Shaping a nanobody against a SymE-like toxin domain

The target is a toxin SymE-like domain-containing protein from Enterobacterales. The site combines a leucine-rich helix, neighbouring strands and acidic loops.

Target sequence: MSIQAAFYQGELPALTLTGRELAQAGFTANTLFRISLYRNGLILTRLDEDTDIAALLAELDGHDREGADWIRENGELYLAGDWLTRSGLPGQSLNIELLPGKIIIIRAEVGTMLA

The binder is a nanobody, with this starting sequence: QVQLQESGGGLVQAGGSLRLSCAASGSAYFPLSSDWDRQAPGKQRELVATIYYNGRTKYADSVKGRFTISRDNAKNTVYLQMNSLKPEDTAVYYCNARYLRYGGYVERYWGQGTQVTVSS

Predicted starting complex, target first:
Amino acid sequence: MSIQAAFYQGELPALTLTGRELAQAGFTANTLFRISLYRNGLILTRLDEDTDIAALLAELDGHDREGADWIRENGELYLAGDWLTRSGLPGQSLNIELLPGKIIIIRAEVGTMLA
Amino acid sequence: QVQLQESGGGLVQAGGSLRLSCAASGSAYFPLSSDWDRQAPGKQRELVATIYYNGRTKYADSVKGRFTISRDNAKNTVYLQMNSLKPEDTAVYYCNARYLRYGGYVERYWGQGTQVTVSS
């Protein structure tokens, strides 16, 4: 059993993460998570009820490197739009690391594997 | 599309109370924040009260202890209970809310406003 990632190519690209490991890492249906651009990839951070929402909103206003979204009702983690394009991930092999309350998504190293 | 509708404004004597309501429609999720702002004639709009998704609140100093923001999630409605009203509370009161939109960004929506007039 493993996390699955699926790209969708519409007007803007989309990426869906699914799998049992998502909930085990704390990304359960209807929870809020932060999206952060990081070094040709994304860091996703689960947010809880103690999150300082005022601070979150201040970071989301006017920032183009931070976003937020909900885990969908069906348990899917859905990423779309400019965040995904700017991450450099569409069209790449992905390395997905799951940690408690955190998901790190980067492209797989091309220079060492593909060359 | 999110729509916000205020109600509950009116004329009240100083020392009296009013309760404003802001009913929301058009979203499957609650907003990250809901605000009440007010604007008196010839003045800039000012923030009165905020309630955040996690239930925390904050208030302008001029209304602390007199006004209470709350919400009823089942009705998708945010309230402003206004007690001990003063003539300087006279204004058009606007609700507004910040929602997550597709693609992970935040958008703010406004109601059309409700008049509160406090006579001395």

Every structure and outcome here is a model's prediction, and none has been measured. Numbering runs sequentially along each chain, without an antibody scheme. Each mutant is built from the best design so far, the baseline.

At the start, binder Y29, L32 and Y53 gather around target W70, while binder Y52 lies on the helix. In CDR3, R98 forms a salt bridge with target D61, and G103 and G104 make backbone hydrogen bonds to target W83 and A68, respectively.

Benchmarked against the baseline, the Y29D, Y102R mutant ranks lower for predicted binding. The two tyrosines cover target W70 and A80, respectively, and charged groups probably suit those nonpolar surfaces less well. The mutant has no reliable pose to show which substitution matters.

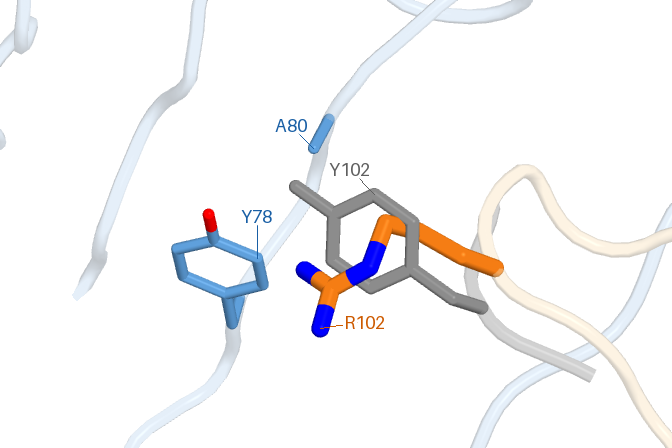
Y102R near target Y78 and A80, with the old side chain gray, the new one orange and target residues blue. Dashes in these pictures mark polar contacts in a single prediction; the text goes by what most predictions agree on, which may be fewer bonds.

Scoring L32Q with R98K suggests much poorer binding. Binder L32, in CDR1, sits against target L32, L57 and W70, an oily setting for an amide. Lysine keeps the charge of R98 but may pair less well with target D61. The placement is too uncertain to check either idea.

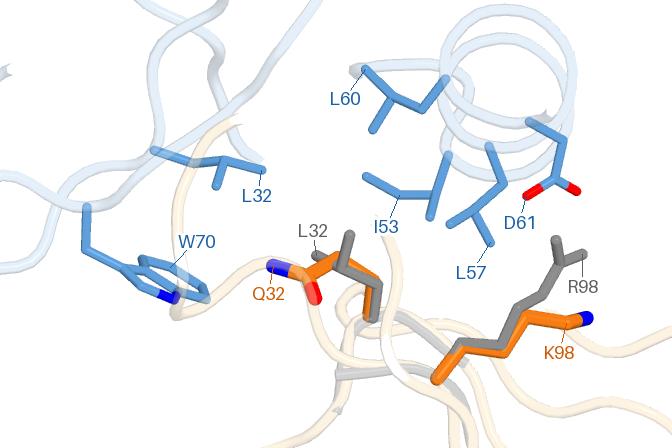
L32Q and R98K, laid onto the earlier pose, with target L32, L57, D61 and W70.

The G103W, G104L mutant is predicted to be the far weaker binder. Both glycines meet the target through their backbone, and two bulky side chains together may disturb that fit, although no dependable pose emerges.

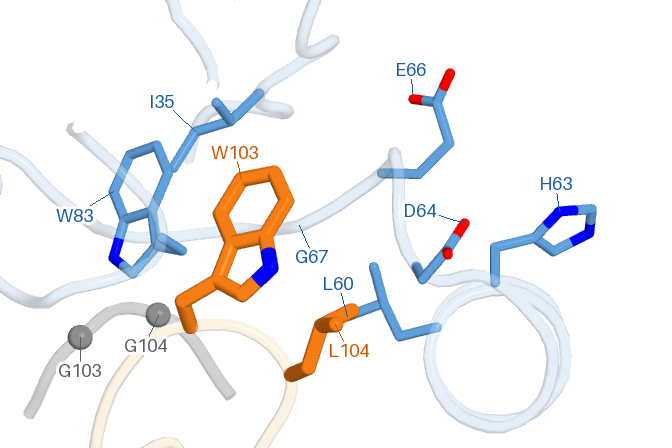
G103W and G104L with target I35, E66, G67 and W83.

Next to the baseline, L100Y with Y102T is expected to bind worse. The baseline's L100 rests on target A68, D69 and W70, and its Y102 on A80. A larger, more polar ring at 100 may fit poorly, but the model cannot place this mutant with confidence.

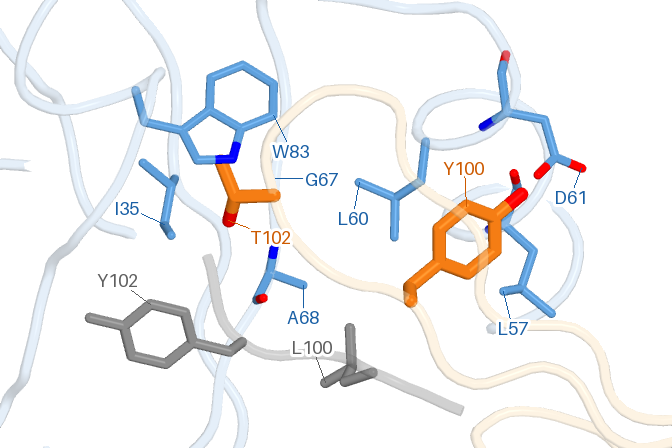
L100Y and Y102T, laid onto the earlier pose, with target I35, G67, A68 and W83.

The Y102G, G104F mutant ranks higher for predicted binding and becomes the baseline. F104 settles among target I35, L37, W83 and the stretch from D64 to G67. The backbone bonds each move back one residue, so binder G103 now pairs with target A68, and G102 with W83. Burying the ring probably supplies the gain, though the new glycine may help the loop adjust.

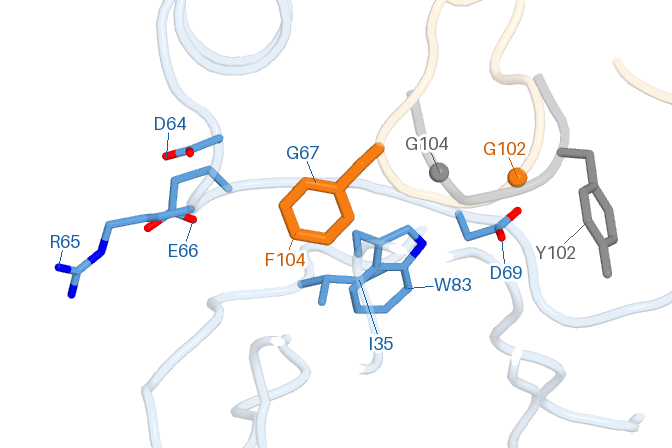
G104F and Y102G with target I35, D64 to G67 and W83.

Scoring L100I with G103E suggests essentially unchanged binding, and the baseline stays. I100 holds target A68 but lets go of D69 and W70. E103 keeps the A68 backbone bond, reaches target I35, L79 and W83, and bonds to the backbone of A80, but brings its charge close to D69. Gains and costs may cancel.

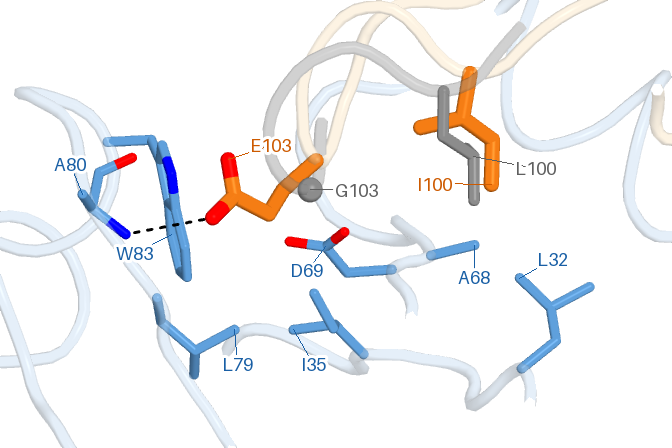
G103E and L100I with target I35, A68, D69, L79, A80 and W83.

The F30K, G102K mutant is modelled as neither stronger nor weaker, and is set aside. K30 lies against target W70, which F30 only grazes. K102 loses the bond to target W83 and just brushes A80, while the A68 backbone bond passes to binder F104 and binder Y105 bonds to target R86. The loop seems able to exchange these bonds at little cost.

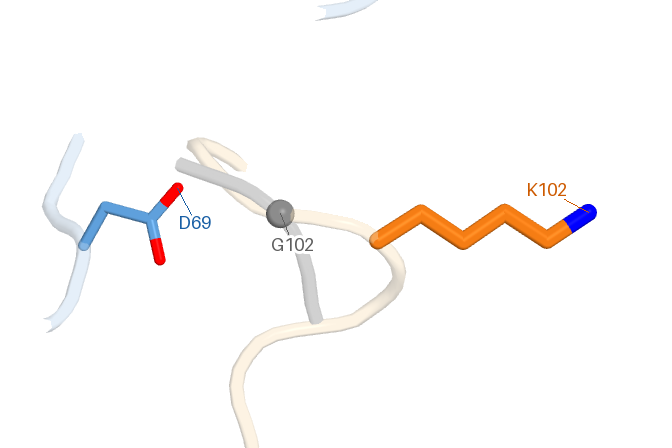
G102K near target D69.

Y53I with G102N is expected to bind about as well as the baseline, which again stands. The new CDR2 isoleucine keeps target W70 and adds target I53, and N102 preserves the backbone bond to target W83. Apparently neither the ring at 53 nor glycine at 102 is essential.

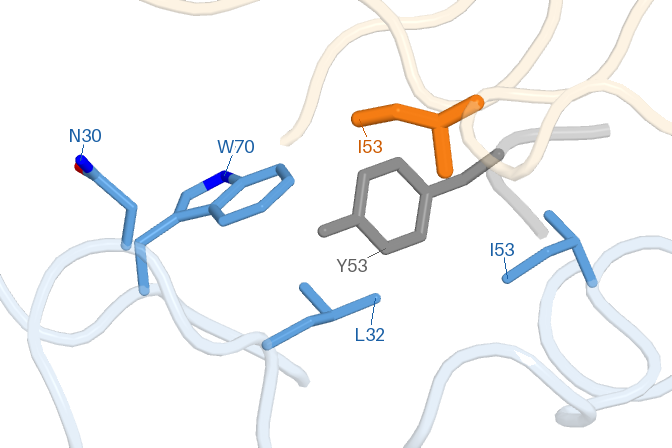
Binder Y53I with target N30, L32, I53 and W70.

Against the baseline, L32V with F104S ranks far lower for predicted binding. V32 trades target L32 for W70. Serine only skims the pocket that F104 fills, and binder V106 loses target L60. The vacated pocket is the likelier cause, though the valine may contribute.

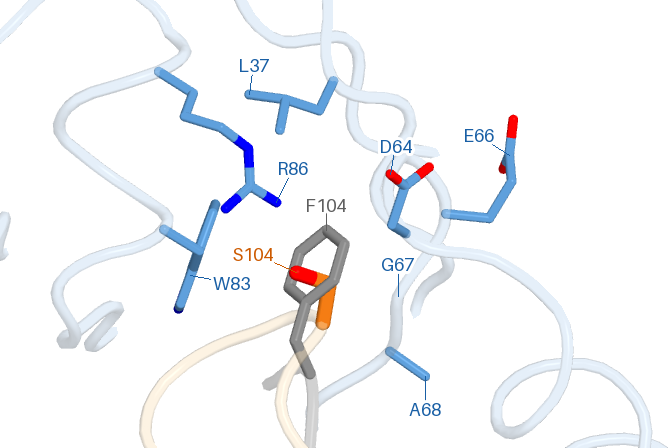
F104S with target L37, D64, E66, G67 and W83.

Scoring F30L with V106L suggests better binding, and both are carried forward. Position 30 remains at the fringe of target W70. L106 spans target L57 and L60, where valine reaches only L60, while binder R98 slips off L57 and G102 loses its W83 bond. Fuller hydrophobic cover of the helix plausibly explains the improvement.

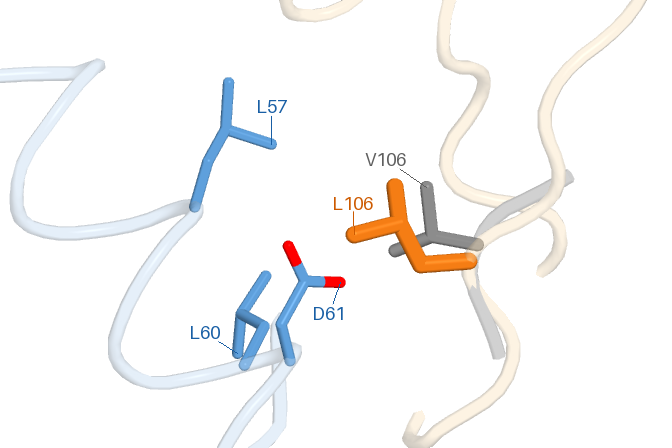
V106L with target L57, L60 and D61.

The L30F, F104N mutant is predicted to be much the weaker binder. The restored F30 again hardly meets target W70. N104 gives up the ring's packing for hydrogen bonds to the backbone of target L60, H63 and E66, and the pose shifts, pulling binder Y29 off W70. Polar bonds seem a poor replacement for a buried ring.

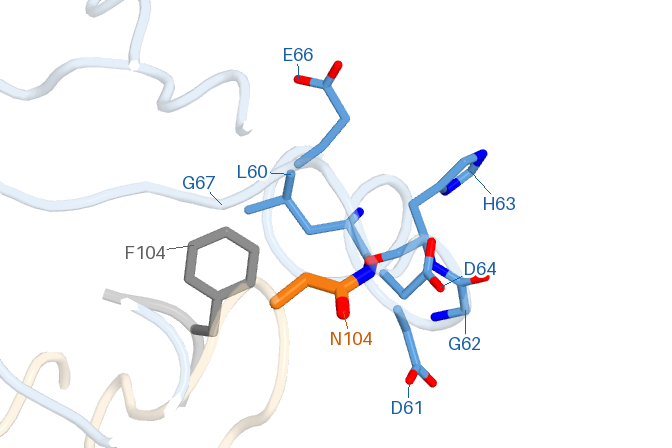
F104N with target L60, H63, D64 and E66.

Next to the baseline, R98Y with L100Y is expected to bind far worse. Y98 touches target L57 but cannot form the salt bridge with D61. Y100 exchanges the leucine's packing for a bond to the backbone of target A68. The nanobody shifts, and either loss could be responsible.

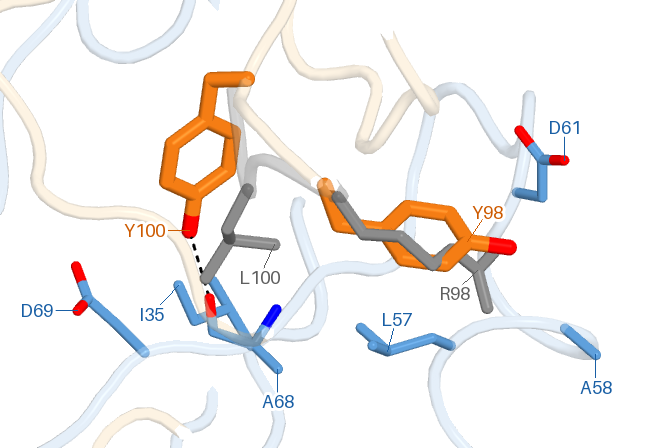
L100Y and R98Y, with the old binder laid onto the new pose, near target L57, D61, A68 and D69.

The Y53L, N54Y mutant ranks higher for predicted binding and takes over as the baseline. Binder L53 contacts both target I53 and W70. Y54 gives up asparagine's bonds to the backbone of target E49 and T51, and instead lies across D48, E49, T51 and I53. Since isoleucine at 53 made similar contacts with no clear benefit, the broad new ring is the likelier source of the gain.

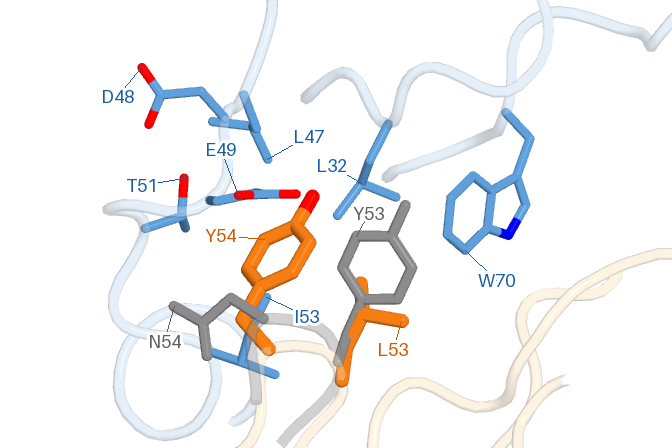
Binder N54Y and Y53L with target D48, E49, T51, I53 and W70.

Scoring L32M with Y54F suggests poorer binding. M32 adds target I53 and W70 to the leucine's contacts, and F54 touches the same residues as tyrosine. Binder G103 loses a backbone bond to target D69, but the local contacts offer no clear explanation.

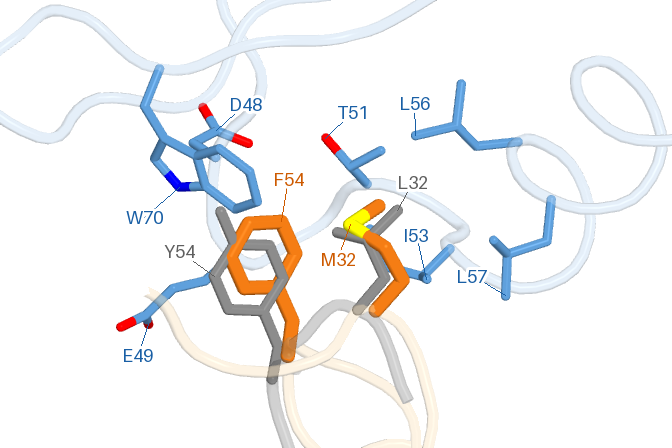
Y54F and L32M with target D48, E49, T51, I53, L57 and W70.

The R98P, F104Y mutant is modelled as the far weaker binder, with no trustworthy pose. Proline removes the charge facing target D61 and constrains the backbone, while tyrosine would bring a hydroxyl into the pocket by target I35 and L37. Either could be costly.

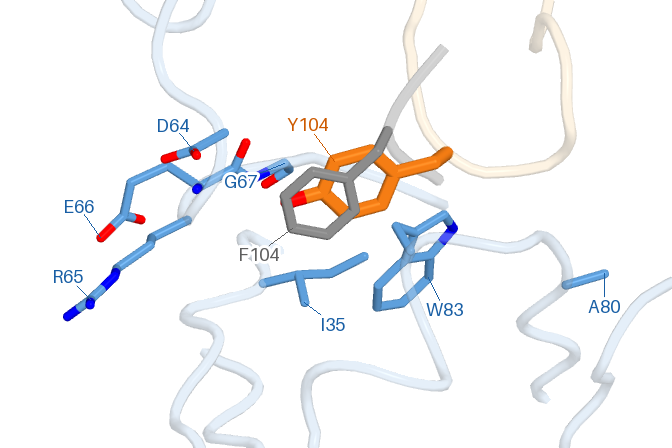
F104Y with target I35, D64 to G67 and W83.

Y54F with L100F is expected to bind worse than the baseline. F54 again keeps its neighbours. F100 adds target L32, but binder L32 loses that same contact, and the bond from binder G103 to target D69 disappears. Both Y54F mutants fall behind, hinting that the hydroxyl suits this acidic loop, though the substitution is never tested alone.

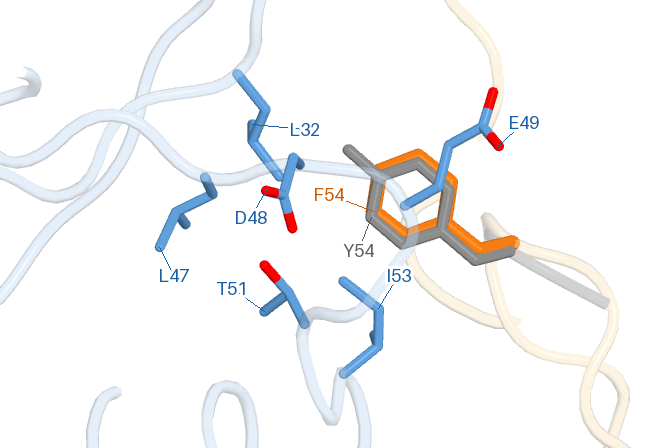
Y54F with target D48, E49, T51 and I53.

Benchmarked against the baseline, L53P with G103Y ranks far lower for predicted binding. Y103 makes much the same contacts as the tolerated glutamate. P53 keeps target W70, but both it and binder Y54 lose target I53, and binder L100 leaves D69 and W70. Proline may distort CDR2, or the ring may displace CDR3.

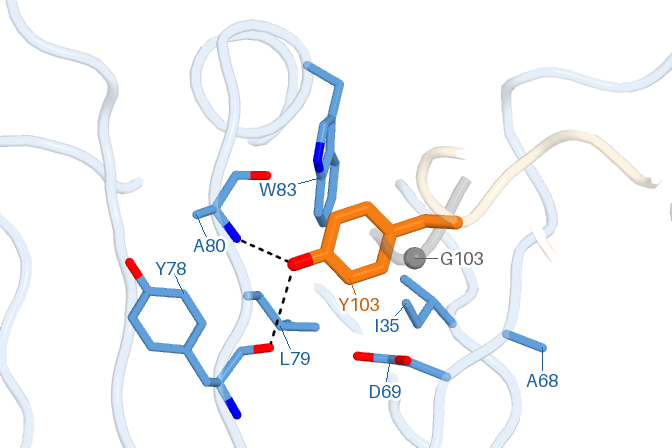
G103Y with target I35, A68, D69, L79, A80 and W83.

The best design carries F30L, Y53L, N54Y, Y102G, G104F and V106L. It is predicted to bind far better than the start, with a confidently modelled interface.

Final sequence: QVQLQESGGGLVQAGGSLRLSCAASGSAYLPLSSDWDRQAPGKQRELVATIYLYGRTKYADSVKGRFTISRDNAKNTVYLQMNSLKPEDTAVYYCNARYLRGGFYLERYWGQGTQVTVSS

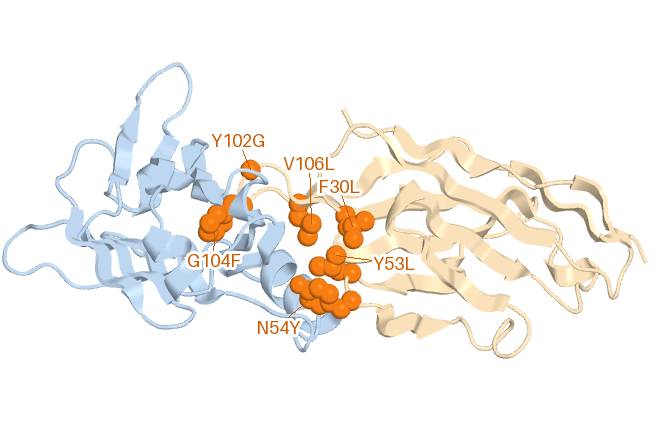
The final complex, with the target pale blue, the binder pale orange and side chains that differ from the start as orange spheres.

For this target, the predictions favor a binder that covers hydrophobic patches and keeps a few polar anchors, although paired substitutions leave individual credit uncertain. They favor phenylalanine at 104 beside target I35, L37 and W83, leucine at 106 on L57 and L60, and tyrosine at 54 across the acidic loop. Binder Y29, L53 and L100 surround target W70, with binder L32 and Y52 against the helix. Arginine at 98 pairs with target D61, and the backbone at 103 with A68. Positions 30 and 102 appear more forgiving. The changes to avoid, judging by the mutants that carry them, are small polar residues at 104, replacement of R98, rings at 100 or 103, and proline at 53.